Substitutions in a minibinder against a hotdog fold thioesterase

Target, a hotdog fold thioesterase from Micrococcales: MNALPNSPASDATNFTYGGLIEKLGIEFSEISAERAVATMPVVGNTQPYGLLHGGASAALAESLGSMAANAYAPEGQAAAGVDLNITHLRPTFSGIVTGICTAVRLGKTMCVHTVEIFDANKKMVATARITNAIVNVPSRP

Starting binder: REYTEEELREIANAALELLGLGNAEVKFINNSPRYPRVQFYLRLEPGSPKFVRVRIPKKAITAENIAAAIEAVQ

Predicted complex (target, then binder):
């Protein structure tokens, strides 16, 4: 028996952020539809001159937007990434960067979030906008 | 009845105590008005990148129901 006749069942799943988030050292401290926060170390995520790789910043932004949009998505639906725009504003060489994701629009078919990434001195390293589509997923029997 | 986030966190911590998981942590709670269940993200092992996501119908939130859901995936 899967669910009670007049309510959705409780469930639990083992969850991981996936291999890329683990490889980059991303740690979330908040996840909600309206807001998500995560950190990422610079060490291990550098480009050839020793600066934080812009692609790592993009992955942090994408991860924040995706997690927030999936926290919003109703049962039977999920967020699918559509667009990421990121502007790199400041280099950083060491320490931890913090990404702060906030909702711009939580719509029936589309979510838009902004992400701002800061260094340890609270200077903005990058700014991003992430668009996710809210799509149906097949329910499991 | 509506629960505050603080109340939900207390209930989830009580569930972890029922399971003897004193080192476990309630990381995030998603109680969106658009969602029929409250989502609890629990880190059962300190320092692990892994979580258990527990979803409990808003009418059925108890420490016992949360604990039972956790046990079901162990």
């Amino acid at each position: 028996m899967n669910a009670l006749p007049n309510s959705p069942a409780s469930d639990a799943t083992n969850f991981t952020y996936g291999g890329l988030i683990e490889k980059l050292g991303i740690e979330f401290s908040e996840i909600s539809a309206e807001r998500a926060v995560a950190t990422m170390p610079v060490v291990g995520n550098t480009q050839p001159y020793g600066l934080l790789h812009g692609g790592a910043s993009a992955a942090l932004a994408e991860s924040l937007g995706s997690m927030a949009a999936n926290a919003y998505a109703p049962e039977g639906q999920a967020a699918a990434g559509v667009d990421l725009n990121i502007t790199h504003l400041r280099p950083t060489f060491s320490g931890i960067v913090t990404g702060i994701c906030t909702a711009v629009r939580l719509g029936k078919t589309m979510c838009v979030h902004t992400v701002e990434i800061f260094d340890a001195n609270k200077k903005m390293v990058a700014t991003a906008r992430i668009t996710n589509a809210i799509v149906n997923v097949p329910s499991r029997p | 009845r509506e629960y505050t986030e603080e109340e939900l966190r207390e209930i989830a911590n009580a569930a972890l105590e029922l399971l003897g998981l004193g080192n476990a942590e309630v990381k995030f709670i998603n109680n969106s008005p658009r969602y029929p269940r409250v989502q609890f993200y629990l880190r059962l092992e300190p320092g692990s990148p892994k979580f258990v996501r527990v979803r409990i119908p808003k009418k059925a939130i108890t420490a016992e129901n949360i604990a039972a859901a956790i046990e079901a995936v162990q």

Every structure and every effect on binding described here is a computed prediction, not a measurement.

1. Q: Should I prioritize changing the binder's arginine 37 to tyrosine and alanine 69 to arginine? A: There is no particular reason to; predicted binding is about the same. Tyr37 gives up arginine's salt bridges to target Asp11 and Glu75, while Arg69 forms its own to Asp11. The new charge may compensate for the lost one. The starting design remains the running best.

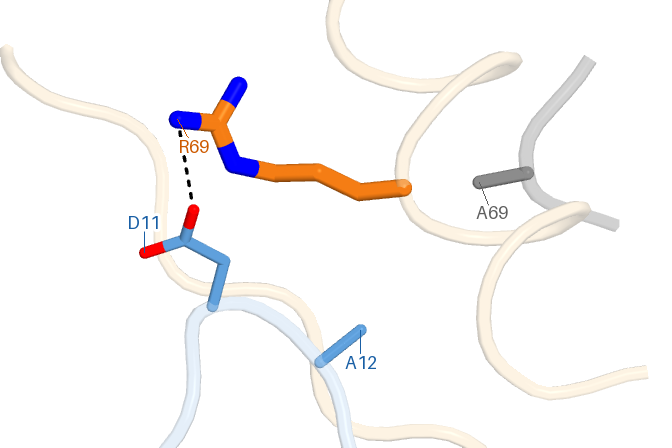
Alanine 69 to arginine beside target Asp11 and Ala12, with the old side chain gray, the new one orange and target residues blue. Throughout, dashed lines are the polar contacts of just the one model drawn; the text counts only contacts that most of the models share.

2. Q: Would proline 36 to serine make the binder bind any differently? A: No, the prediction is essentially unchanged. In this binder loop, proline only grazes target Glu75 and serine makes no lasting contact, so little seems to be at stake. Proline stays.

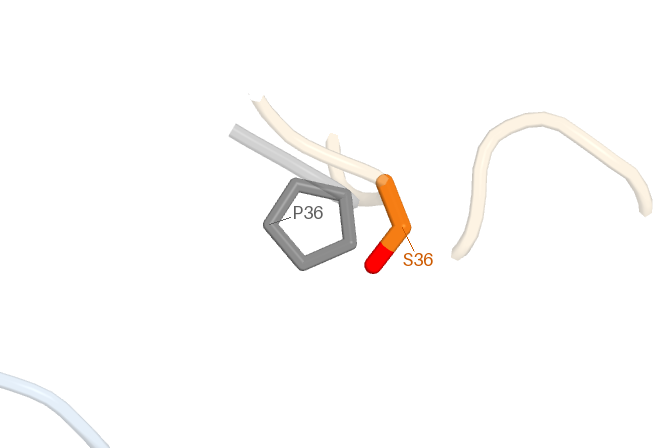
Proline 36 to serine, with the old binder laid onto the new pose and no target residue near enough to draw.

3. Q: Which direction does binding move with arginine 37 to histidine and isoleucine 70 to leucine? A: Downward, by prediction, and both are dropped. Arg37, on the binder's second strand, pairs with target Asp11 and Glu75, whereas Ile70, in its second helix, has no stable target contact. A shorter, mostly neutral histidine with no compensating charge could be responsible, but this candidate cannot be placed reliably on the target, so its contacts are unknown.

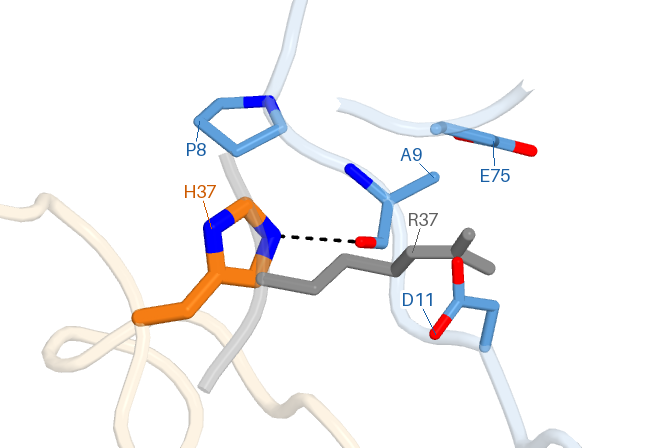
Arginine 37 to histidine, with target Pro8, Ala9, Asp11 and Glu75.

4. Q: Do arginine 34 to tyrosine and proline 57 to serine deserve priority? A: Not especially; computed binding holds level, and neither is kept. Binder loop residue 34 loses its hydrogen bond and packing with target Tyr72. On the binder's third strand, Ser57 trades proline's broader packing for a backbone hydrogen bond with target Ala9. Gains and losses may cancel.

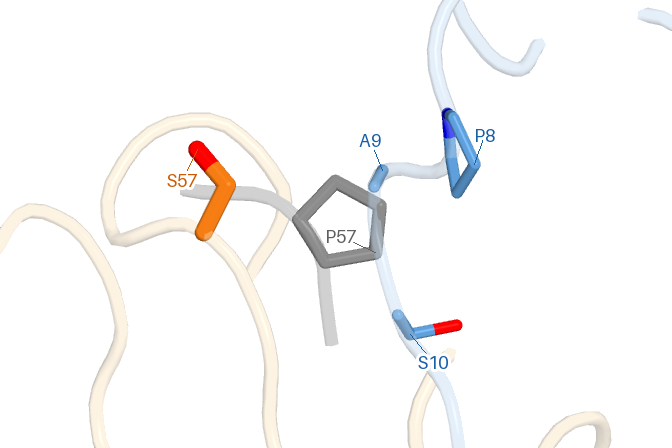
Proline 57 to serine beside target Pro8, Ala9 and Ser10.

5. Q: Would isoleucine 29 to leucine change how well the binder holds on? A: No, it is expected to bind much like the running best, which stands. Neither side chain at this position in the binder's first strand keeps contact with the target, and the two are similar in size and hydrophobicity.

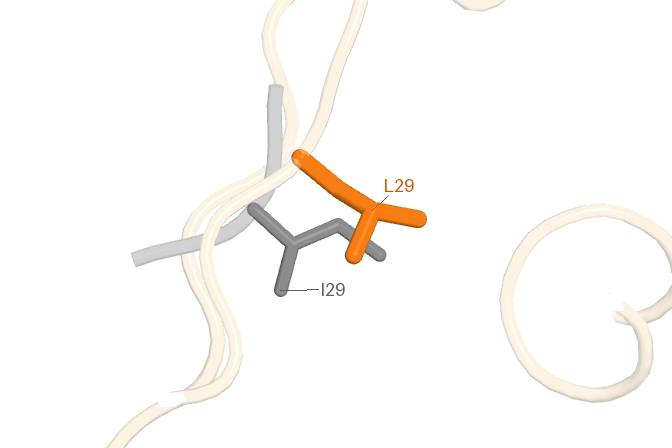
Isoleucine 29 to leucine, with no target residue close enough to show.

6. Q: Which way does binding go with valine 52 to alanine and isoleucine 56 to tyrosine? A: Predicted binding falls, so the pair is discarded. Both sit on the binder's third strand, where Val52 brushes target Ala12 through Asn14 and Ile56 brushes target Ser10. Shrinking one and enlarging the other might unsettle the strand, but the modelled complex is too uncertain to show a cause.

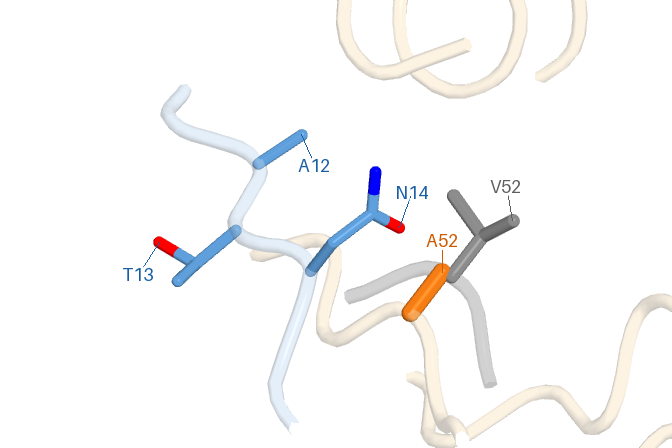
Valine 52 to alanine, with target Ala12, Thr13 and Asn14.

7. Q: Should I prioritize asparagine 30 to serine with valine 52 to threonine? A: Yes; predicted binding rises, and this becomes the running best. Binder residue 30 moves its hydrogen bond from the backbone of target Ala71 to that of Ile31, and rests against target Ser32. Thr52 keeps valine's branched shape but adds a hydroxyl, and hydrogen-bonds to target Asn14. Either substitution, or both, could supply the gain.

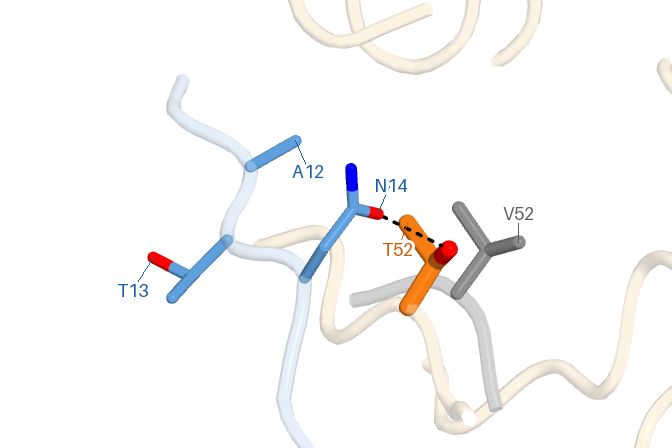
Valine 52 to threonine next to target Ala12, Thr13 and Asn14.

8. Q: Would arginine 55 to tyrosine leave the binder binding any differently? A: Yes, more weakly in the prediction, so arginine stays. Tyrosine preserves the third strand's backbone pairing with target Asp11, but loses the salt bridge to it and a hydrogen bond to the backbone of target Ala73. This acidic patch appears to prefer a long, positive side chain to a neutral ring.

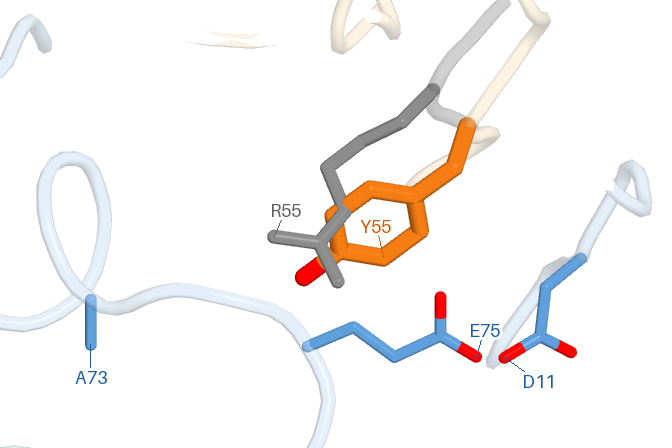
Arginine 55 to tyrosine among target Asp11, Ala73 and Glu75.

9. Q: Where does phenylalanine 51 to methionine take binding? A: Upward, as computed, and Met51 joins the running best. Both residues pair their backbone with target Phe15 and lie against target Phe15 and Tyr17, so their contacts alone do not explain the gain. Flexible methionine may fit those rings more comfortably.

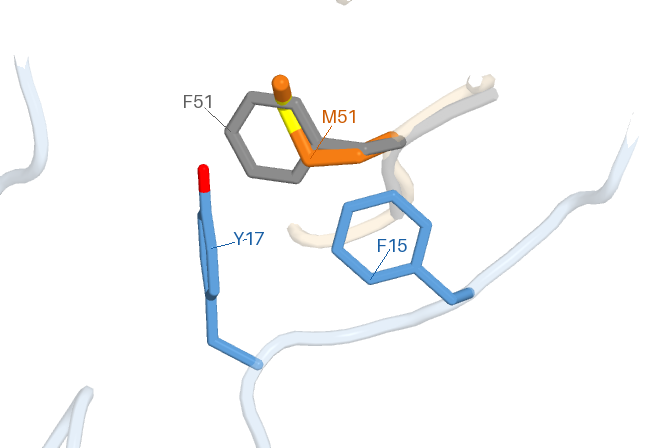
Phenylalanine 51 to methionine beside target Phe15 and Tyr17.

10. Q: Is tyrosine 35 to leucine with glutamine 39 to lysine a candidate to prioritize? A: No, set it aside; modelled binding falls. Binder Leu35 leans on target Tyr72 as tyrosine does. On the second strand, Lys39 extends glutamine's hydrogen bonding from the backbone of target Ala71 to Asn70 and Ala73 as well. Confining a charge there may cost more than those bonds repay, though this candidate does not separate the substitutions.

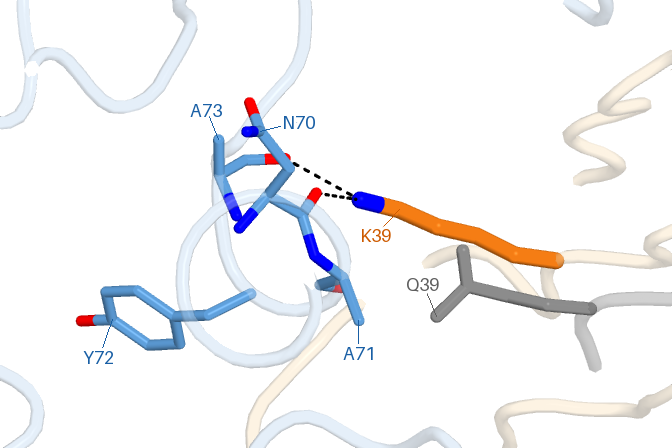
Glutamine 39 to lysine, with target Asn70, Ala71, Tyr72 and Ala73.

11. Q: Would lysine 50 to arginine and valine 73 to phenylalanine make any difference? A: Yes, weaker binding is predicted, and neither carries forward. Binder loop residue 50 still touches target Asn14. In the second helix, Phe73 covers the same target residues as valine but loses the backbone hydrogen bond to Asn14, perhaps because its bulk shifts the helix end.

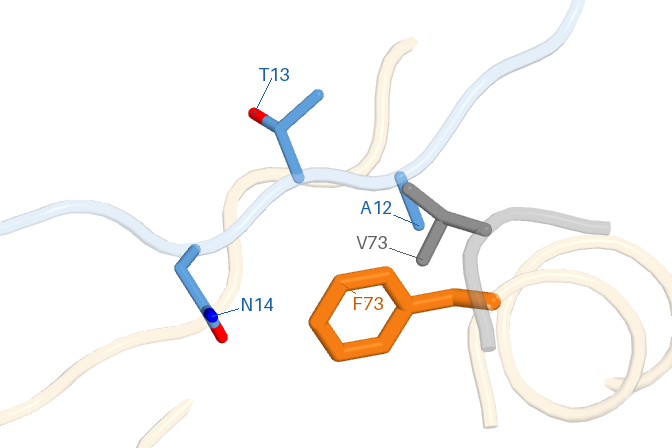
Valine 73 to phenylalanine near target Ala12, Thr13 and Asn14.

12. Q: Which direction does binding move with tyrosine 41 to arginine and threonine 52 to valine? A: Downward in the prediction, leaving the running best as it is. On the binder's second strand, Tyr41 spans target Phe15 and Ile31, whereas arginine reaches only Phe15. Valine lacks the hydroxyl for bonding to target Asn14. Both the hydrophobic and the polar loss could matter.

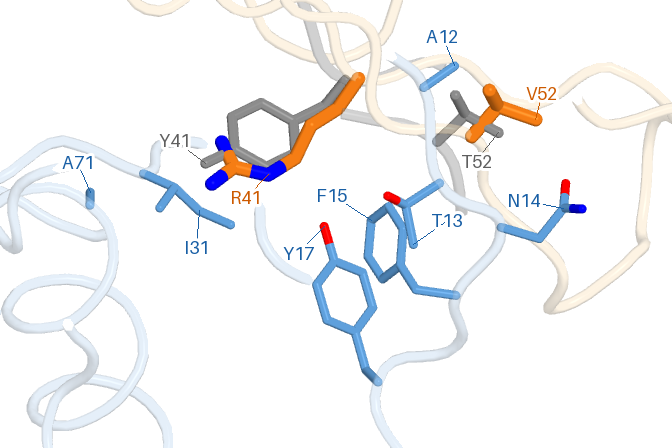
Tyrosine 41 to arginine and threonine 52 to valine, with target residues including Asn14, Phe15 and Ile31.

13. Q: Should serine 32 to tyrosine move up my list of binders to make? A: It has no special claim; expected binding is about equal, and serine stays. This binder loop residue exchanges a hydrogen bond to target Glu34 for packing against target Ala33, Glu34, Tyr72 and Leu106. The wider contact may merely offset lost hydrogen bonding.

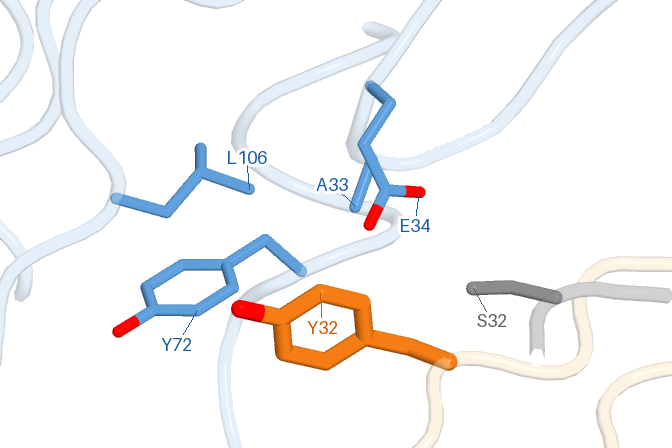
Serine 32 to tyrosine among target Ala33, Glu34, Tyr72 and Leu106.

14. Q: Would tyrosine 35 to glutamate with threonine 52 to isoleucine bind differently from the running best? A: Yes, it is computed to bind more weakly and is dropped. Binder Glu35 no longer rests on target Tyr72, and Ile52 cannot reproduce threonine's hydrogen bond to target Asn14. This echoes candidate 12, although once again threonine is not removed alone.

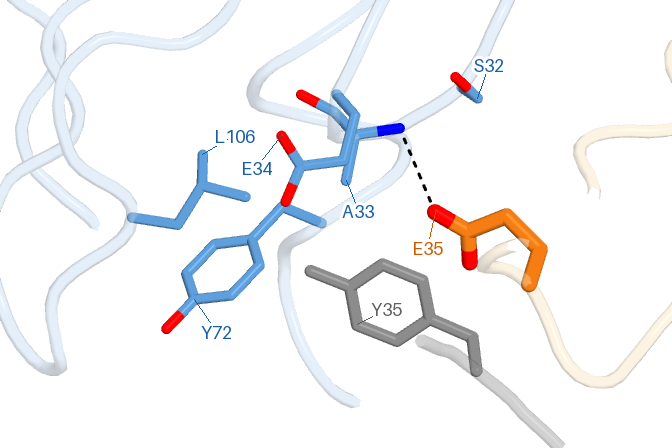
Tyrosine 35 to glutamate, with target Ser32, Ala33, Glu34, Tyr72 and Leu106.

15. Q: Which way does binding shift with leucine 18 to arginine and tyrosine 35 to leucine? A: Predicted binding climbs, and both enter the running best. Residue 18, in the binder's first helix, has no persistent target contact before or after, and Leu35 retains the packing against target Tyr72. Elsewhere, binder Arg53 and Arg55 gain hydrogen bonds to the target backbone at Asn70 and Ala73, suggesting a subtle reseating. Leu35 also appears in candidate 10, so Lys39 may hurt there, Arg18 may help here, or both.

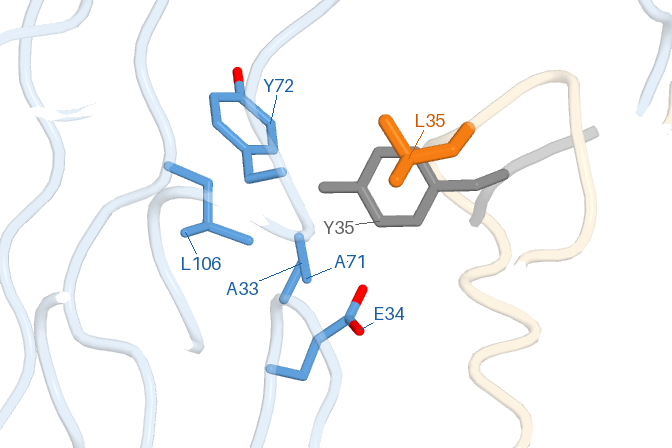
Tyrosine 35 to leucine, with target Ala33, Glu34, Ala71, Tyr72 and Leu106.

16. Q: Should I prioritize serine 32 to tyrosine with arginine 34 to phenylalanine? A: No; predicted binding falls sharply, and the pair is rejected. Binder Tyr32 packs as in candidate 13, while Phe34 loses arginine's packing and hydrogen bond with target Leu106 and finds no replacement. That casts suspicion on Phe34, but context probably matters: candidate 4 tolerates an aromatic residue there, in a design whose Arg34 meets target Tyr72 instead.

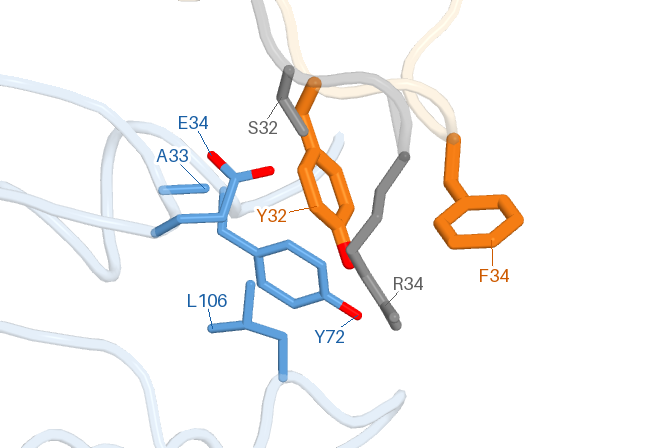
Serine 32 to tyrosine and arginine 34 to phenylalanine, with target Ala33, Glu34, Tyr72 and Leu106.

The overall best is candidate 15, with a confidently modelled interface and far better predicted binding than the start. It carries leucine 18 to arginine, asparagine 30 to serine, tyrosine 35 to leucine, phenylalanine 51 to methionine and valine 52 to threonine.

Final binder: REYTEEELREIANAALERLGLGNAEVKFISNSPRLPRVQFYLRLEPGSPKMTRVRIPKKAITAENIAAAIEAVQ

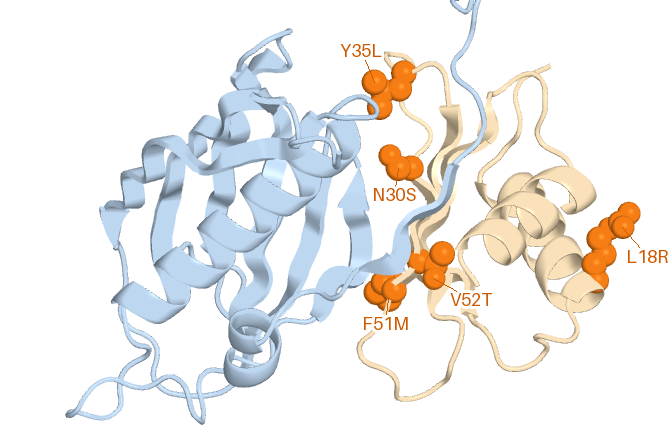
The whole final complex, with the target pale blue, the binder pale orange and side chains that differ from the start as orange spheres.

The predictions favor a binder strand that pairs with the target's, joining the backbones of binder residues 51, 53 and 55 to target Phe15, Thr13 and Asp11. Along it, single substitutions support flexible, hydrophobic methionine at 51 and positively charged arginine at 55. Paired substitutions suggest a small polar threonine at 52 for target Asn14, and arginine at 37 for target Asp11 and Glu75.

Around that strand, the favored design sets binder Phe28 and Tyr41 against target Ile31, Leu35 against target Tyr72 and compact Val73 against target Ala12 and Asn14. Binder Gln39 and Arg34 hydrogen-bond to the target backbone at Ala71 and Leu106.

The predictions argue against removing positive charge from the acidic patch without replacing it, and especially against aromatic residues at binder positions 32 and 34 together. More tentatively, because each comes with another substitution, they disfavor glutamate at 35, lysine at 39, arginine at 41, a nonpolar residue at 52 and a bulky ring at 73.